Side-chain changes in a minibinder against a Rhodobacterales replication initiation protein

The starting design was a 76-residue helical minibinder that lay against its target, a replication initiation protein from Rhodobacterales, mainly through its second helix. Structures were modelled, and it was computation, not experiment, that decided whether each mutation strengthened binding, weakened it or left it alone.

Target sequence, possibly one domain of the protein: MRFREAVAFAYAMDWPLNIGITITWAALETAGERNEGHCLGRGEWDREKYTRDELARLCRSEGLPFVARWGRDVGADMGSHVHLSIFWPSYKLAQLVAVIERISGSSADFVLKPYKADVVARSVCGGWQINMNTRKDDKESALEWAEYIAAQHAKPPAPPEIKGKAFGVSQAIGKAAQERERPALEARAAKYGTQRPEAAESP

Starting binder: MSEEEKEAMKVLKGYAEALLQLKEKLKKAKSEKERKKVINTMKVISKAYYMELINKYGMSPEEIKEKLKELMKEEE

Along that helix, binder N40 rested on target F110, T41 and I45 on A94, I45 also on L93, V44 on A121, A48 on M132, and M51 on D118 and V120. Binder K47, E52 and N55 supplied hydrogen bonds, and K37 formed a salt bridge with target E101. From the first helix, Y15 lay against target S90 and Y91, while E4 paired with target K136. Each trial mutated the best design so far, the incumbent, and was compared with it.

Trial 1 was K47→V. The binder's lysine had hydrogen-bonded to the backbone of target V119 and leaned on V120. The variant was predicted to bind far more weakly and was dropped. Valine touched target L112 instead, the binder shifted, and its T41 and M51 lost contact with target A94 and V120, respectively. A short hydrocarbon side chain cannot donate that hydrogen bond, which may have helped position the helix.

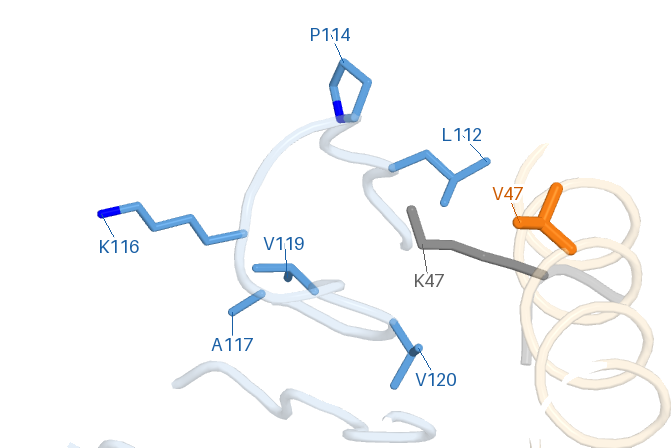
K47→V near target L112, V119 and V120, with the old side chain in gray, the new one in orange and target residues in blue. The close-ups each come from a single predicted structure, whose polar contacts are dashed; the description keeps to bonds found in a majority of the models.

Trial 2, N40→L, replaced an asparagine that sat against target F110. This was expected to reduce affinity, so N40 stayed. Leucine met target V111 in a shifted pose, where binder K37 gained a salt bridge to target D109 but binder Y15 left target S90 and Y91. The extra hydrophobicity seems to have favored a different seating at the expense of existing contacts.

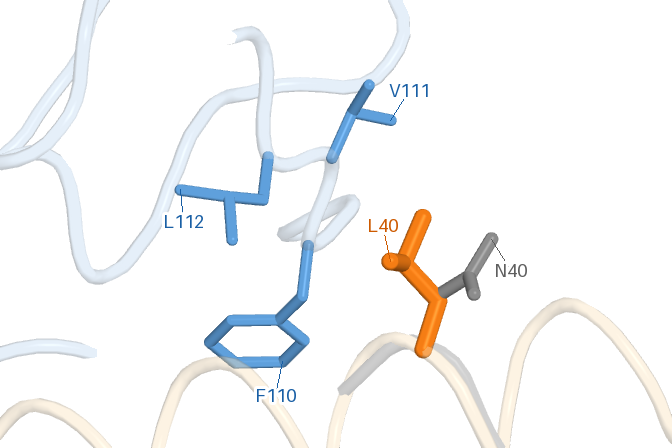
N40→L beside target F110, V111 and L112, with the old binder laid onto the new pose.

In trial 3, I45→A trimmed the side chain covering target L93 and A94. Much weaker binding was predicted, and the starting design remained the incumbent. No reliable bound arrangement emerged. Alanine probably left too little nonpolar surface to cover this part of the target helix.

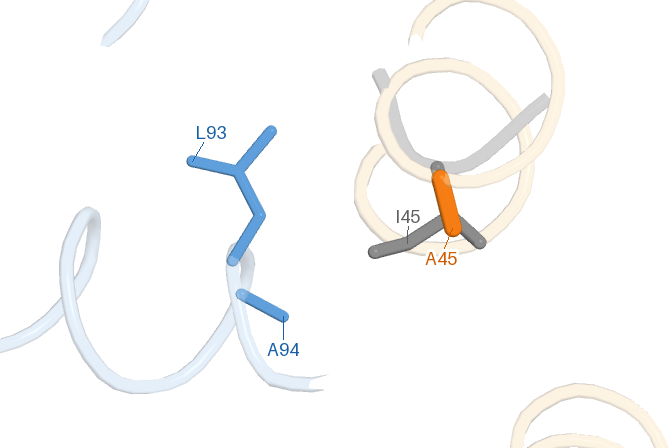
I45→A with target L93 and A94.

Trial 4 combined S2→T, V44→L and N55→R. Binder S2 had no persistent contact, V44 touched target A121, and N55 hydrogen-bonded to target T134. The combination was predicted to bind more tightly and became the incumbent. T2 remained out of contact, but L44 reached target L93, V97 and F110, a hydrophobic patch suited to a longer aliphatic side chain. R55 hydrogen-bonded to the backbone of target A117 and lay against T134, as did binder K56, although binder T41, I45 and A48 each gave up some packing. Either interface mutation could have helped, and this trial could not separate them.

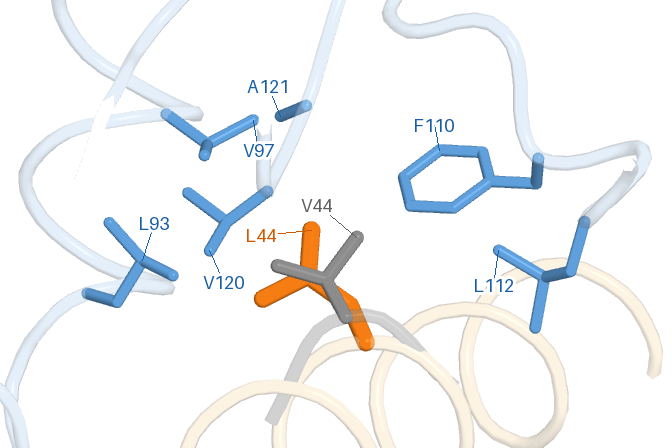
V44→L among target L93, V97, F110 and A121.

Trial 5 tested Y49→V, at a tyrosine with no lasting hold on the target. The mutation was expected to enhance affinity and was carried forward with the previous three. Valine settled against target S90 and Y91, while binder Y15 lost its packing there. Binder I45 gained target Y91, L44 exchanged target F110 for A94, and K56 formed a salt bridge with target D138. A compact side chain apparently fitted against this loop where the ring had not.

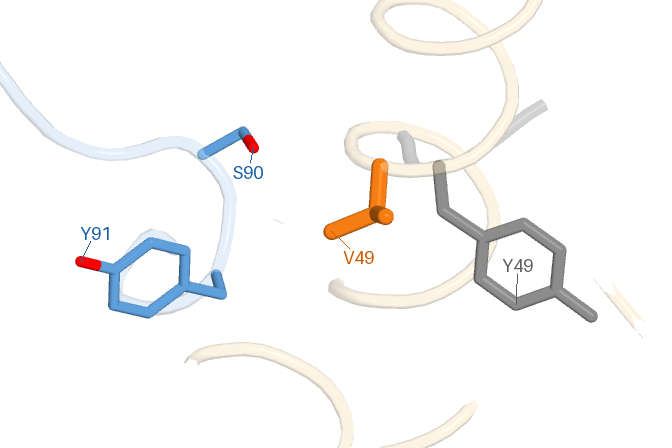
Y49→V next to target S90 and Y91.

Trial 6, A48→M, enlarged an alanine that now contacted target V120. The variant was predicted to bind more weakly and was set aside. Methionine touched target S90, L93, V120 and M132, but binder L44 came away from target L93, A94 and V97 and moved onto V120. The added bulk likely bought its own contacts by displacing a more useful neighbor.

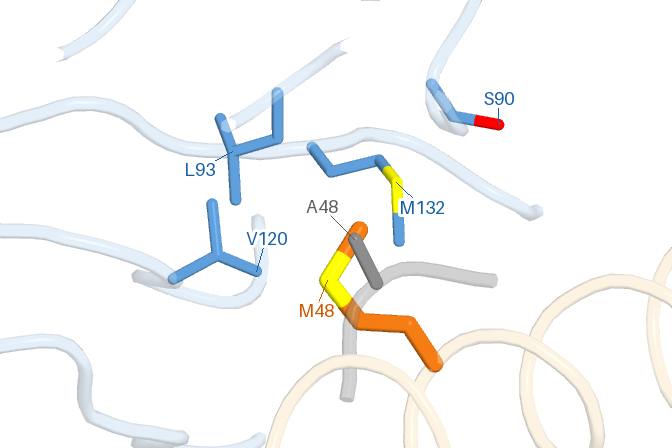
A48→M surrounded by target S90, L93, V120 and M132.

Trial 7 shortened the residue lying on target Y91 and A94 with I45→V. Predicted affinity was essentially unchanged, and the incumbent stood. Valine kept both partners, while contact with target A94 passed from binder L44 to T41. Unlike alanine in the earlier background, it seemed to retain enough branched hydrocarbon for the site.

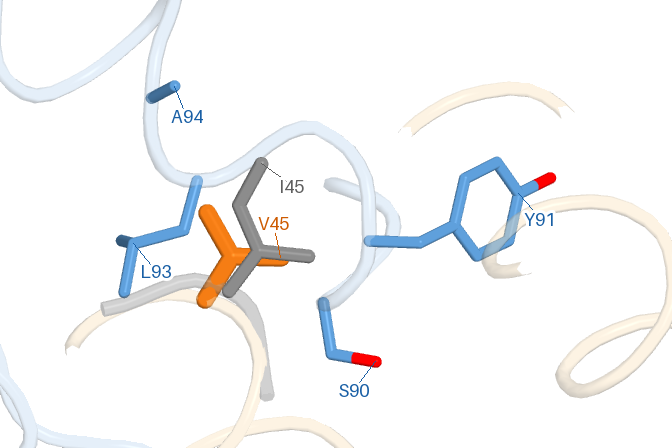
I45→V near target Y91, L93 and A94.

Trial 8 brought together E4→F, L44→E and I45→L. Binder E4 no longer had a steady partner, L44 covered target L93, A94 and V97, and I45 touched target Y91 and A94. The set was expected to reduce affinity sharply and was discarded. The model found no dependable pose. Burying a carboxylate against hydrophobic residues is costly, which made E44 the leading suspect, though it was not tested alone.

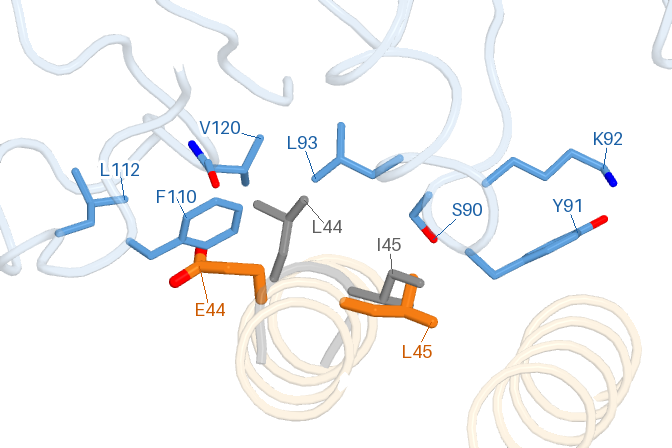
L44→E and I45→L near target Y91, L93 and F110, with the variant laid onto the earlier design's pose.

In trial 9, V49→F put a ring in place of the valine against target S90 and Y91. Binding was predicted to be weaker, and valine was retained. Phenylalanine made no stable contact, and binder I45 lost target Y91. Since tyrosine had also failed to engage, the difficulty was probably the size and shape of the ring, not tyrosine's hydroxyl.

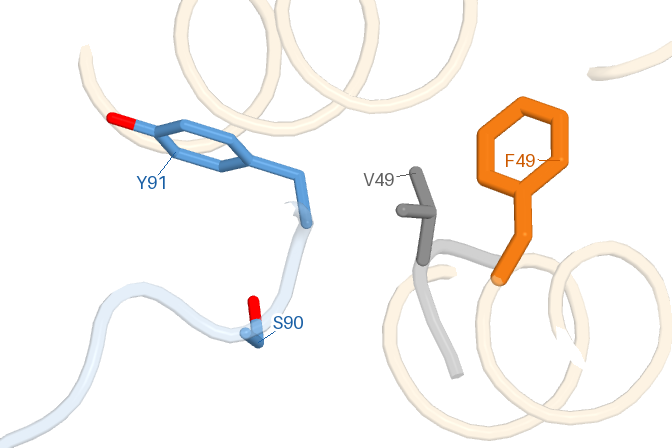
V49→F beside target S90 and Y91.

Trial 10 consisted of G14→K, A18→L and E52→R. Binder G14 and A18 only grazed target Y91, whereas E52 hydrogen-bonded to target S90 and rested on M132. This variant was predicted to bind much more weakly and was not kept. Its placement on the target was too uncertain to read contacts from. Arginine could not accept a hydrogen bond as glutamate could, but crowding near target Y91 was also plausible.

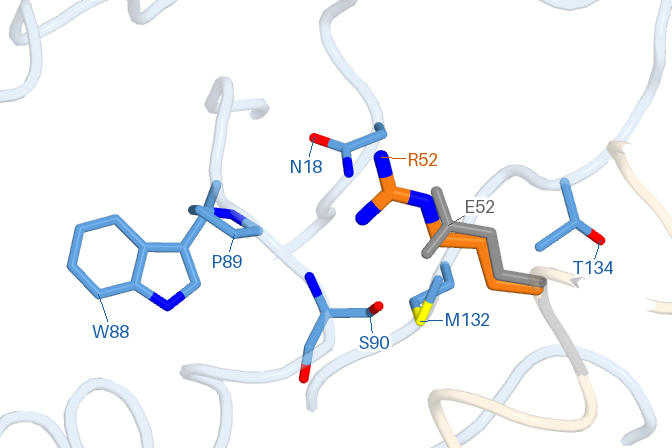
E52→R near target S90, M132 and T134, with the variant laid onto the earlier design's pose.

Trial 11 made I45→L on its own, again at the isoleucine touching target Y91 and A94. It was expected to leave affinity about the same, so isoleucine stayed. Leucine kept target Y91 and traded A94 for L93. The site appeared to accept several branched aliphatic shapes, which also made L45 an unlikely cause of the result in trial 8.

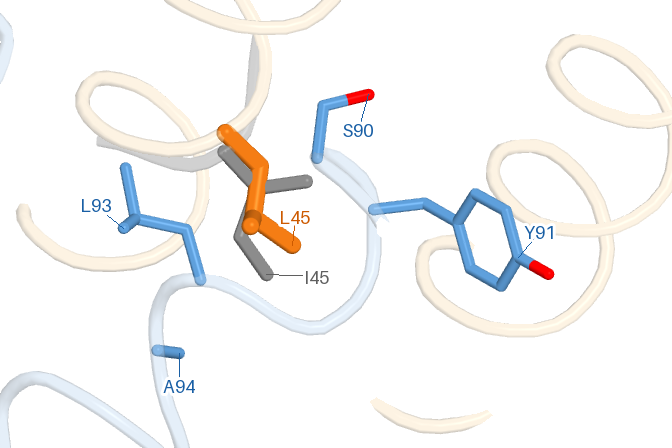
I45→L with target Y91, L93 and A94.

Trial 12 introduced E4→D, V11→W and R55→L. Binder E4 had no regular contact, and V11 just brushed target S90 and Y91. R55 hydrogen-bonded to the backbone of target A117, formed a salt bridge with D118 and lay on T134. A large drop in affinity was predicted, and the mutations were rejected. No trustworthy complex was obtained. Leucine could make neither polar interaction, and tryptophan may have crowded the target loop, but their effects could not be told apart.

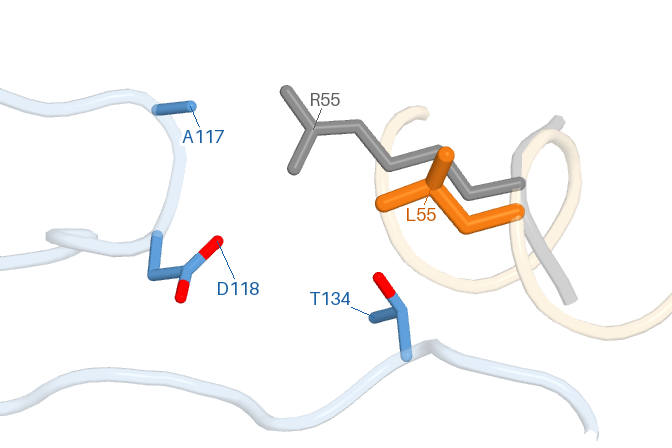
R55→L near target A117, D118 and T134, with the variant laid onto the earlier design's pose.

Trial 13, E52→K, reversed the charge of the residue that bonded to target S90 and touched M132. The variant was predicted to bind far more weakly, leaving the incumbent in place. Lysine found no consistent partner, the binder moved, and its L44 lost target A94 and V97 while A48 lost target V120. Glutamate's hydrogen bond may have anchored the nearby packing, a reading that also fitted the arginine variant in trial 10.

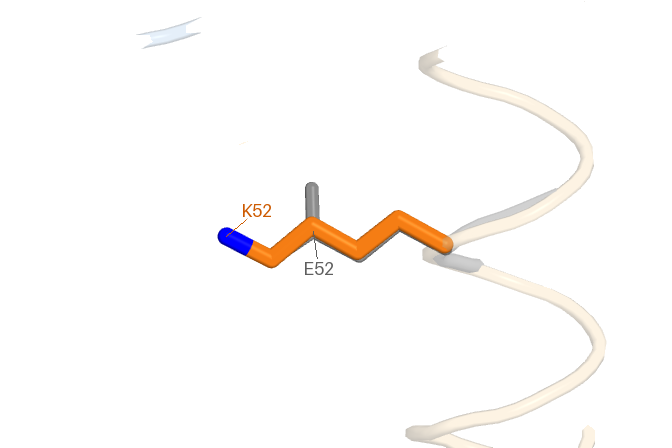
E52→K with the old binder laid onto the new pose and no target residue near enough to draw.

Trial 14 comprised V11→I, E17→Q and R55→N. Binder V11 skimmed target S90 and Y91, E17 had no fixed contact, and R55 engaged target A117, D118 and T134. Little change in affinity was predicted, and none of these mutations was adopted. I11 and Q17 stayed peripheral, while N55 hydrogen-bonded to target T134. Arginine's salt bridge therefore looked dispensable, at least with another hydrogen-bonding residue in its place.

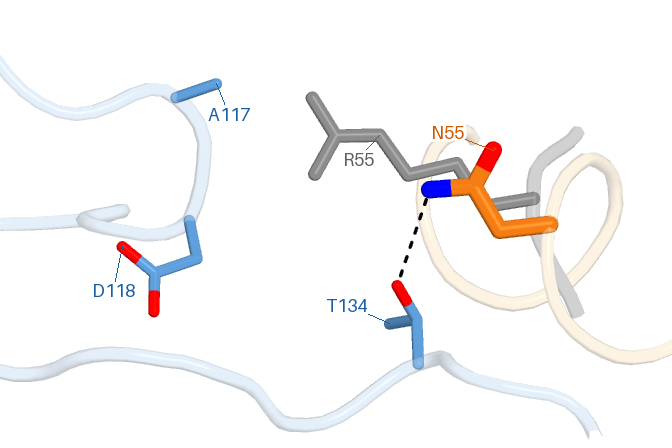
R55→N beside target A117, D118 and T134.

Trial 15 applied L44→V, V49→Y and R55→N, restoring the starting sequence except for T2. Binder L44 had covered target L93, A94 and V97, V49 had met target S90 and Y91, and R55 had held target A117, D118 and T134. These reversions were expected to reduce affinity greatly and were not retained. V44 returned to target A121, Y49 lost touch, and N55 bonded to target T134. T2 alone evidently could not sustain the gain. Together with trials 5 and 14, this pointed to V49 and probably L44 as the main contributors.

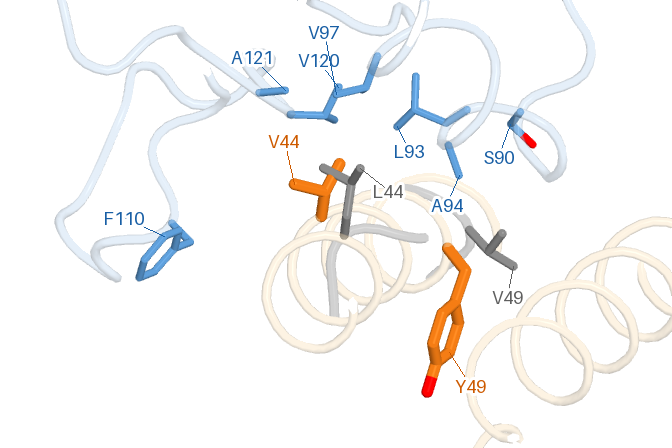
L44→V and V49→Y near target S90, L93, A94, V97 and A121.

The best design overall came from trial 5 and carried S2→T, V44→L, Y49→V and N55→R. It had a confidently modelled interface and was predicted to bind far more tightly than the start.

Final binder: MTEEEKEAMKVLKGYAEALLQLKEKLKKAKSEKERKKVINTMKLISKAVYMELIRKYGMSPEEIKEKLKELMKEEE

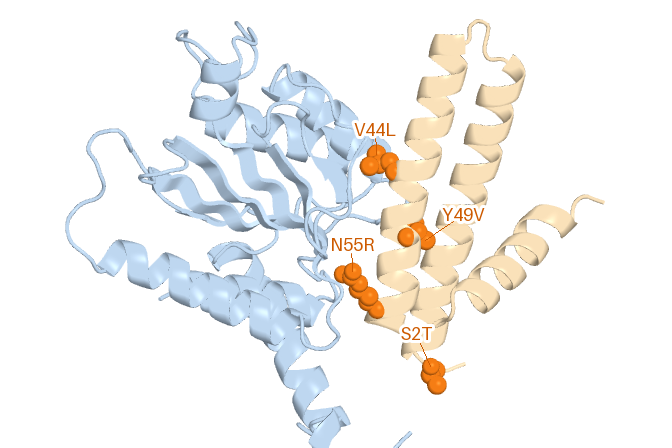
The whole final complex, with the target in pale blue, the binder in pale orange and side chains that differ from the start as orange spheres.

For this target, the predictions favored a closely fitted aliphatic face on the binder's second helix: leucine at 44 against target L93, A94 and V97; isoleucine, valine or leucine at 45 near target Y91; a small residue at 48; and valine at 49 against target S90 and Y91. Binder M51 extended that face over target V120 and M132, though it was never varied. Around it, they favored glutamate at 52 for target S90, arginine or asparagine at 55 near target T134, and keeping N40 and K47, both tested only in the starting design. They argued against alanine at 45, bulk at 48, aromatic rings at 49, positive charge at 52 and, less certainly, negative charge at 44.